Interviewer: What is the target, and where does the binder sit?

Designer: It is an HTH crp-type domain-containing protein from an unclassified Synechococcus. The site offers two strand edges, which pair with the second and third strands of a 63-residue minibinder. All structures and binding outcomes here are computed, not measured.

Interviewer: The target sequence is: MSIQVIDGFIRLSAHHGDQIPETTLALMSPMEGGGFLHPKTCNLQLEALSETTLTIQYGQELISQQDDFLTEWLMALHVVRHPVKAEERLFNLLKLLVYRLGRRTREGCTLSFLLSHSRLAEIIGTTRSTVSRSMGKLRENGFISIEESKGLLTIKD

The starting binder is: MKLKFDPELGFLFLTLEYASSLNMSKEEDEDGNEIQILIVKGKDSDIKIKINIDGNIIKVEKV

Predicted starting complex, target first:
């Protein structure tokens, strides 16, 4: 199958019924997407992180010539989860997000959507309360800024 | 939510609102053929789309 985002942002996740926790596999934008094999043993979900326009295509002819975006995301998320300290995992995740999905601005690199603290905790393998404290530290120390009314996160310098 | 599809090319064109979701799963029909299941979540009801192995939409129903 193939998924192409035309405008907006999508979170791709895997789940297996109600008993297995949802697991984020990738985040997608007009800059990233393409063909991948839908696994036979798990269900997939797309969640719109903003108003999103996308195409979904089924069929055997949908082999993308680009790097396998799903493999790249899975490897990147695996690397992000390597550090022992949750604050380091969180900042590495935020850097990954702005690098892959963000835009360069005068203030730094800016992400045009916000993930909940519960979602960030799922991705880096920690608790929502730990993410909340670590976000507070990153903001206080000047590494990130968040404009909640506009849904913007900026990594400074 | 806006949905448009082209059954000959197997394209589904979708506009999703913030925080809306779309589920993708697989089932087998009575003959053991693989069927792709797409569930588009709505506010009042869901739309279930069944797609055969060739990428053709074989059923659309409101749930």

Each mutant builds on the baseline, the best design so far. What does p.Leu14Ile + p.Leu16His do?

Designer: Computed binding goes down, so the baseline stays. Binder Leu14 and Leu16 originally form backbone hydrogen bonds with target Leu54 and Thr52, respectively, and both pack against target Leu54. The replacements only graze that strand, and their neighbours lose contacts too. Polar histidine may suit this hydrophobic patch poorly, though either replacement could contribute.

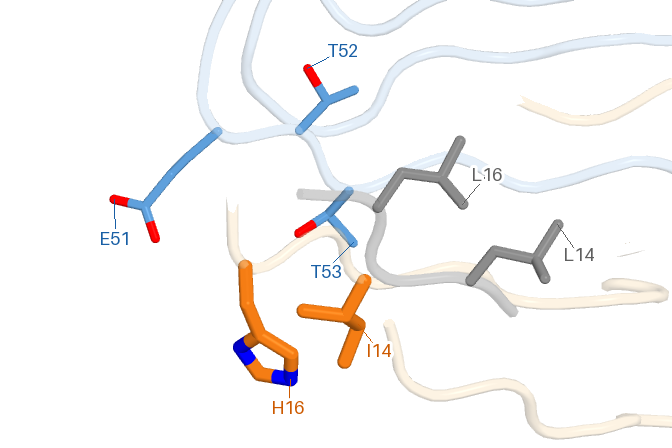
Replacements p.Leu14Ile + p.Leu16His near target Glu51, Thr52 and Thr53, with the old binder overlaid on the new pose, old side chains gray, new ones orange and target residues blue. Only one of the repeated predictions is pictured each time, with dashes for its possible hydrogen bonds; the discussion ignores those that don't recur across predictions.

Interviewer: What about p.Tyr18Thr + p.Leu22Lys?

Designer: The pair is predicted to be severely damaging and is dropped. In the baseline, binder loop residue Tyr18 rests on target Leu49 and Ser50, while third-strand Leu22 meets target Leu46 and Ile56. The mutant cannot be placed reliably, so a penalty for burying lysine's charge is only an inference.

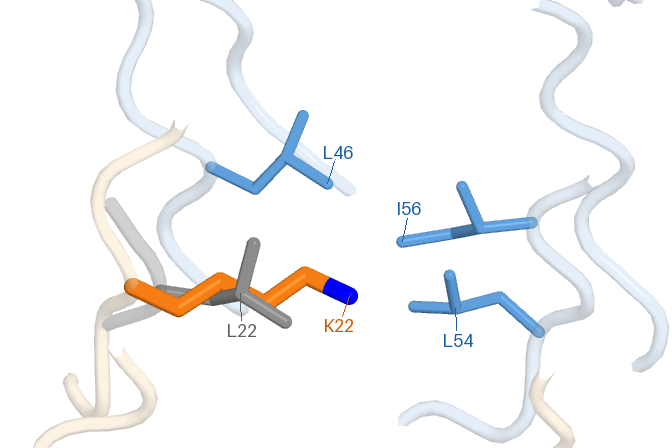
Replacement p.Leu22Lys with target Leu46, Leu54 and Ile56.

Interviewer: And p.Leu14Val + p.Ser25Thr?

Designer: These are predicted to be tolerated, without displacing the baseline. Binder Val14 keeps the backbone bond and packing with target Leu54 but, being shorter, loses target Ile56. Binder Thr25 touches target Asn43 just as serine does.

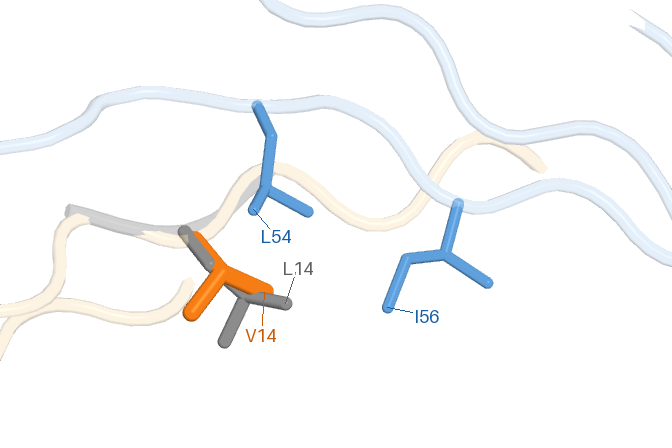
Replacement p.Leu14Val beside target Leu54 and Ile56.

Interviewer: How does p.Leu12Ala + p.Lys26Ser fare?

Designer: It is predicted to bind more weakly and is set aside. Binder Ala12 preserves the backbone bond to target Ile56, but Ser26 gives up lysine's packing and hydrogen bond with target His38. New backbone bonds appear elsewhere, apparently too little to offset this and the reduced packing on target Leu54 and Ile56.

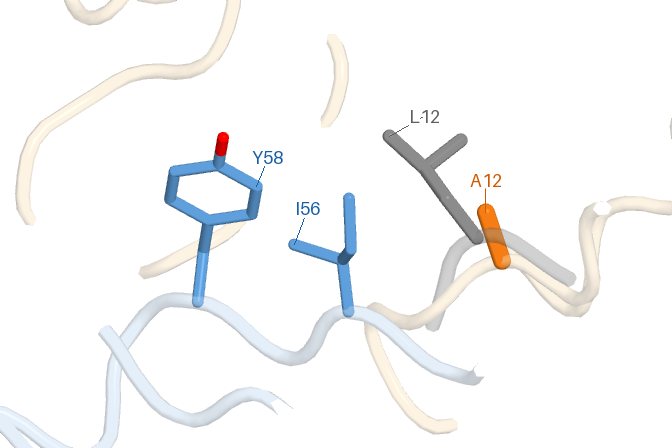
Replacement p.Leu12Ala near target Ile56 and Tyr58.

Interviewer: What happens with p.Glu17Val + p.Ala19Met?

Designer: Computed binding falls sharply, and neither is kept. Binder Glu17, in the loop, hardly reaches the target, while Ala19 shares a backbone bond with target Ala48. Methionine might crowd the start of the third strand, but there is no dependable mutant complex to show it.

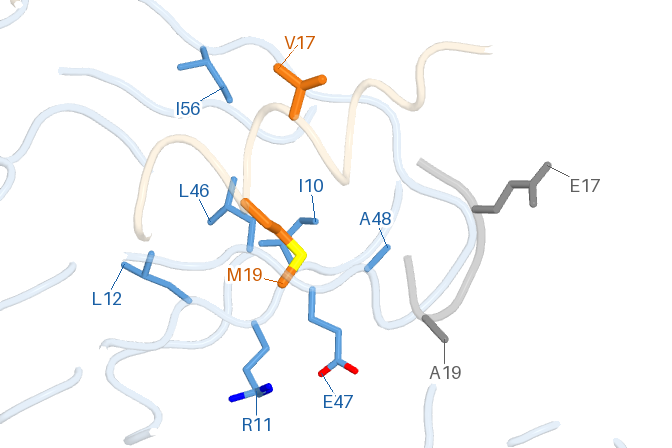
Mutant p.Glu17Val + p.Ala19Met overlaid on the baseline pose, with target Leu46, Glu47 and Ala48.

Interviewer: And with p.Thr15Asn + p.Met24His?

Designer: That is expected to reduce affinity, so the baseline holds. Binder Asn15 retains a hydrogen bond to target Thr53. Binder Met24 packs among target Met1, Leu44 and Leu46; histidine loses the leucine packing and hydrogen-bonds to target His38 and Tyr58 instead. Polar groups must shed water to form such bonds, which may make this a poor trade.

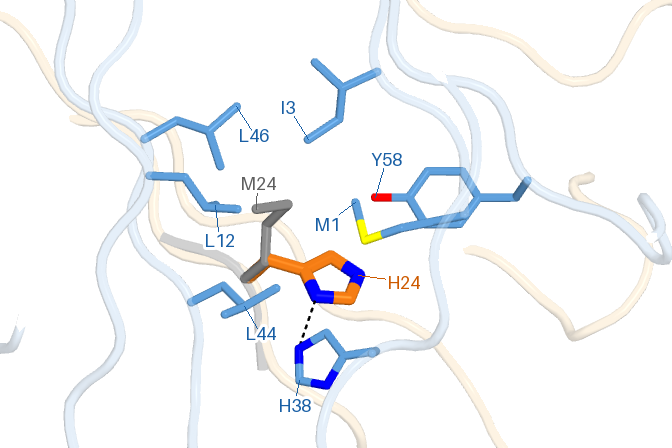
Replacement p.Met24His among target Met1, His38, Leu44, Leu46 and Tyr58.

Interviewer: What comes of p.Phe11Tyr + p.Ala19Val?

Designer: The pair is predicted to destabilize the complex greatly and is discarded. Yet binder position 11 still leans on target Gln57, and position 19 keeps its backbone bond to target Ala48. Binder Asn23 loses its hydrogen bond to target Gln45, but the contacts do not explain so large a drop.

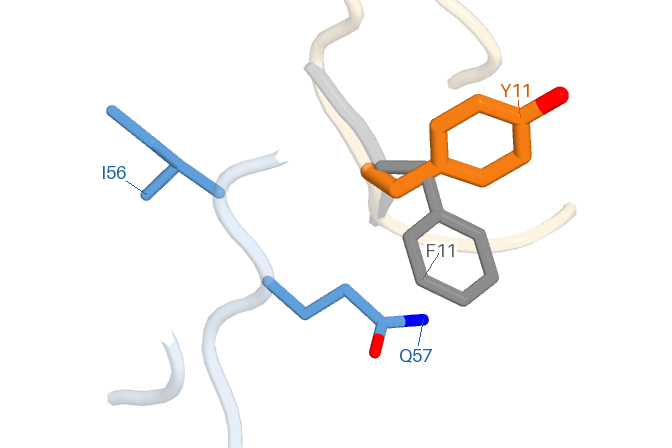
Replacement p.Phe11Tyr beside target Ile56 and Gln57.

Interviewer: How about p.Thr15Val + p.Lys26Ile?

Designer: Computed binding goes up, and this becomes the baseline. Binder Val15 forfeits the hydrogen bond to target Thr53. Binder Ile26 loses lysine's bond to the target backbone but packs against target His38 and Lys40, while binder Glu34 gains a salt bridge with that Lys40. Removing a positive charge near the target's lysine may help, although the two replacements cannot be separated.

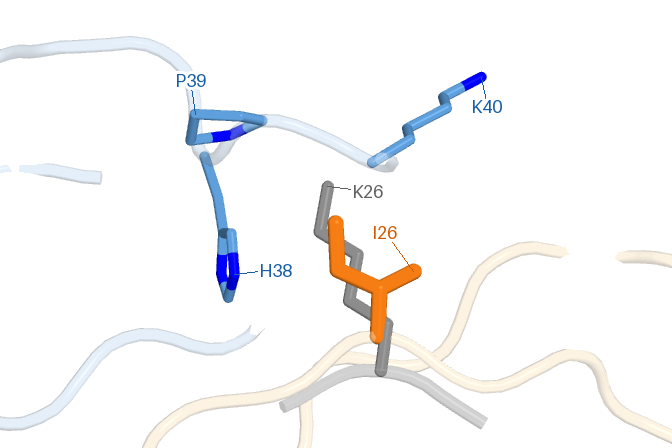
Replacement p.Lys26Ile with target His38, Pro39 and Lys40.

Interviewer: What does p.Phe13Ile + p.Met24Ile do?

Designer: Weaker binding is predicted, so neither carries forward. Binder Phe13 covers target Ile6 and Thr53, whereas isoleucine merely brushes the surface. Binder Ile24 keeps its backbone bond to target Leu44 but trades packing there for target His38. A chain branching close to the backbone may fit less well than flexible methionine.

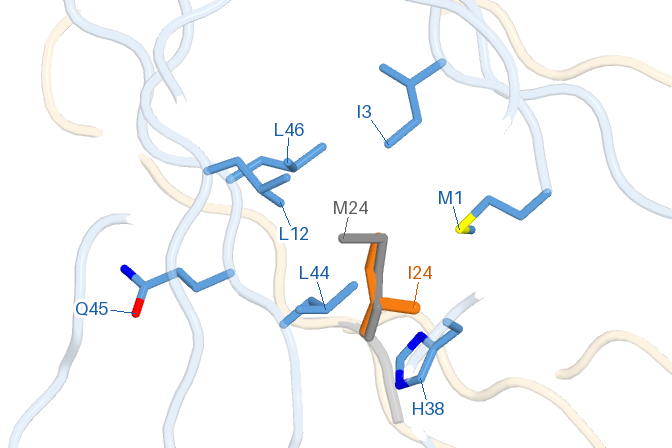
Replacement p.Met24Ile among target Met1, His38, Leu44 and Leu46.

Interviewer: And p.Leu12Trp + p.Met24Val?

Designer: This is expected to reduce affinity substantially and is rejected. Both positions keep their strand pairing, but binder Trp12 stops packing against target Ile56, and Val24 against target Leu44 and Leu46. Backbone bonds alone seem unable to make up for lost hydrophobic contact.

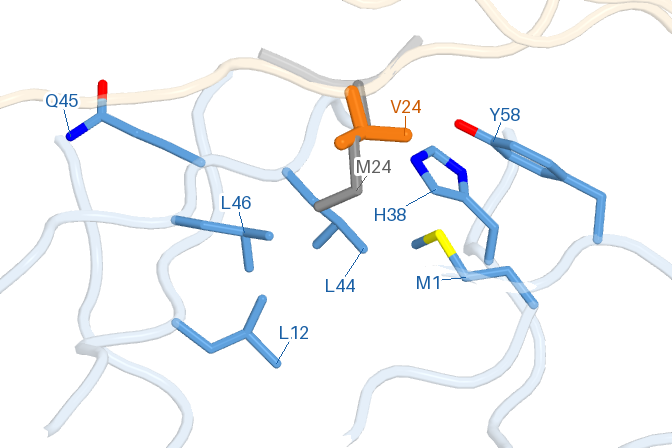
Replacement p.Met24Val with target Met1, His38, Leu44 and Leu46.

Interviewer: What about p.Glu17Lys + p.Leu22Gln?

Designer: Computed binding drops steeply, leaving the baseline in place. No trustworthy arrangement emerges for the mutant. In the baseline, binder Glu17 is peripheral, while Leu22 pairs with and packs against target Leu46. As with lysine earlier, polarity at 22 is a plausible cause, but the loop's charge reversal could also matter.

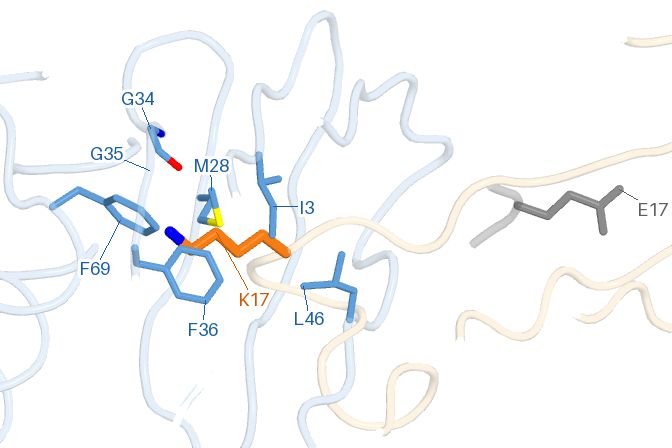
Replacement p.Glu17Lys overlaid on the baseline pose, with target Met28, Phe36 and Leu46 among the residues drawn.

Interviewer: How does p.Tyr18Lys + p.Gln36Leu fare?

Designer: It is predicted to bind more tightly, and both replacements join the baseline. Binder Lys18 keeps contact with target Ser50 but releases Leu49. On the binder's fourth strand, Leu36 lies against target Tyr58 as glutamine does, perhaps offering the ring a better nonpolar partner. Binder Leu9 and Asn23 also gain hydrogen bonds to target Gln57 and Gln45, and binder Met24 reaches target Ile3.

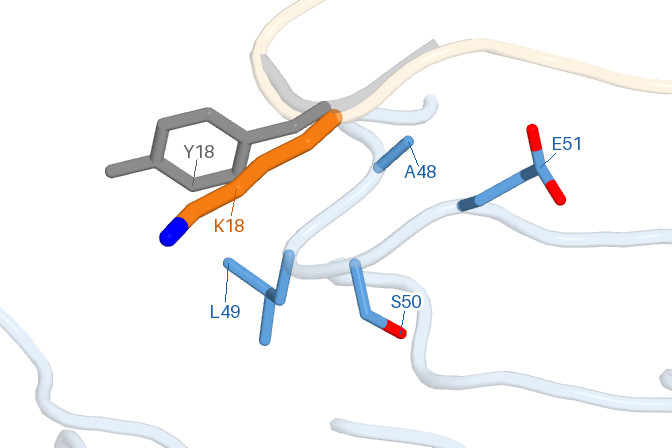
Replacement p.Tyr18Lys near target Ala48, Leu49, Ser50 and Glu51.

Interviewer: What happens with p.Leu14Lys + p.Leu16Ala?

Designer: They are predicted to be highly damaging and are not retained. Both positions lose their backbone bonds and hydrophobic packing. Target Ile56 now pairs with binder Phe11 instead of Leu12, suggesting that the strand slips when one leucine becomes charged and the other is cut short.

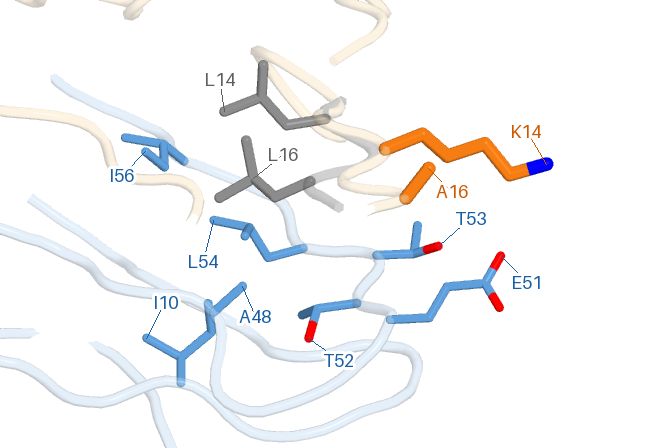
Replacements p.Leu14Lys + p.Leu16Ala with target Thr52, Thr53, Leu54 and Ile56.

Interviewer: And with p.Ser21Thr + p.Leu22Ile?

Designer: This pair is expected to enhance affinity and becomes the baseline. Binder Thr21 keeps serine's contact with target Gln45 and adds Glu47. Binder Ile22 holds its backbone bond and packing with target Leu46, though it loses Ile56, and binder Leu16 picks up target Ala48. Threonine and isoleucine both favor strand conformations, which may steady this edge.

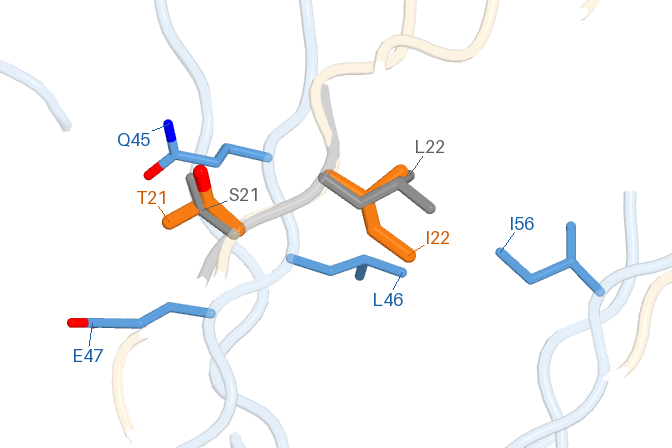
Replacements p.Ser21Thr + p.Leu22Ile beside target Gln45, Leu46, Glu47 and Ile56.

Interviewer: What comes of p.Phe11Tyr + p.Asp54Asn?

Designer: Computed binding is essentially unchanged, so the baseline stands. Either ring at binder position 11 rests on target Thr55 and Gln57, and binder loop position 54 only skims target Tyr58 before and after. This tolerance points toward p.Ala19Val as the trouble in the earlier Tyr11 mutant, although the baseline differs.

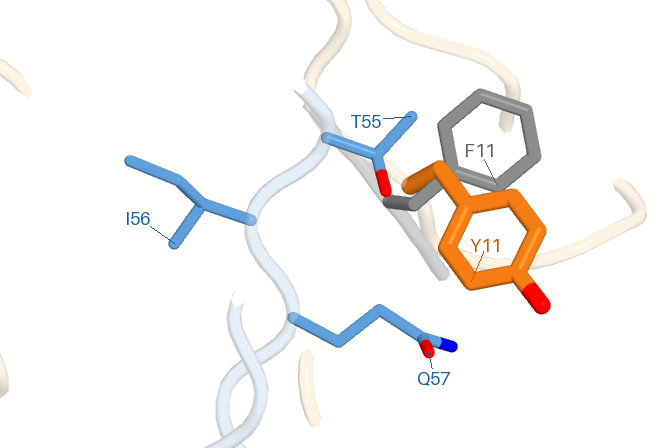
Replacement p.Phe11Tyr near target Thr55, Ile56 and Gln57.

Interviewer: How about p.Phe11Tyr + p.Leu14Ile?

Designer: It is predicted to be roughly neutral and is not adopted. Binder Tyr11 loosens its contact with target Thr55 and Gln57, while Ile14 keeps the backbone bond and packs against target Leu54 as well as Ile56. That suggests histidine at 16 is the main liability in the first mutant.

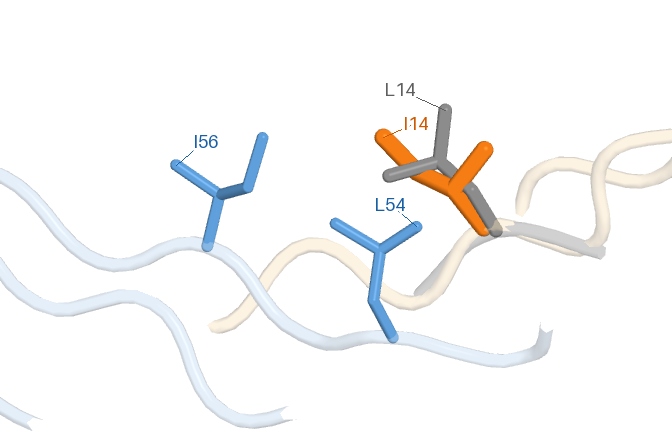
Replacement p.Leu14Ile beside target Leu54 and Ile56.

Interviewer: Which design is best overall?

Designer: The one carrying p.Thr15Val + p.Tyr18Lys + p.Ser21Thr + p.Leu22Ile + p.Lys26Ile + p.Gln36Leu. It is predicted to bind far more tightly than the start, with a confidently modelled interface.

Its sequence is: MKLKFDPELGFLFLVLEKASTINMSIEEDEDGNEILILIVKGKDSDIKIKINIDGNIIKVEKV

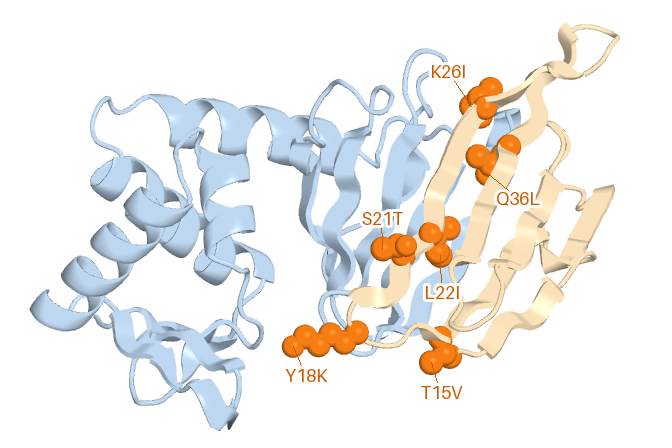
The whole final complex, with the target pale blue, the binder pale orange and side chains differing from the start as orange spheres.

Interviewer: So what does this target want from a binder?

Designer: The predictions favor two paired strands backed by hydrophobic side chains. Binder positions 12, 14 and 16 bond to the backbone of target Ile56, Leu54 and Thr52, while 19, 20, 22 and 24 follow target Ala48, Leu46 and Leu44.

Because replacements come in pairs, individual preferences are inferred. On the binder, the predictions favor leucine at 12 and 16, phenylalanine at 13, leucine, isoleucine or valine at 14, small alanine at 19, threonine at 21 with isoleucine at 22, and methionine at 24. At the edges, they favor nonpolar residues at 26 and 36, against target His38 and Tyr58, with binder Glu34 facing target Lys40.

They disfavor charge at 14, polar side chains at 22, small or polar ones at 16, extra bulk at 19, and branched or polar substitutes at 24, even when those bring new hydrogen bonds.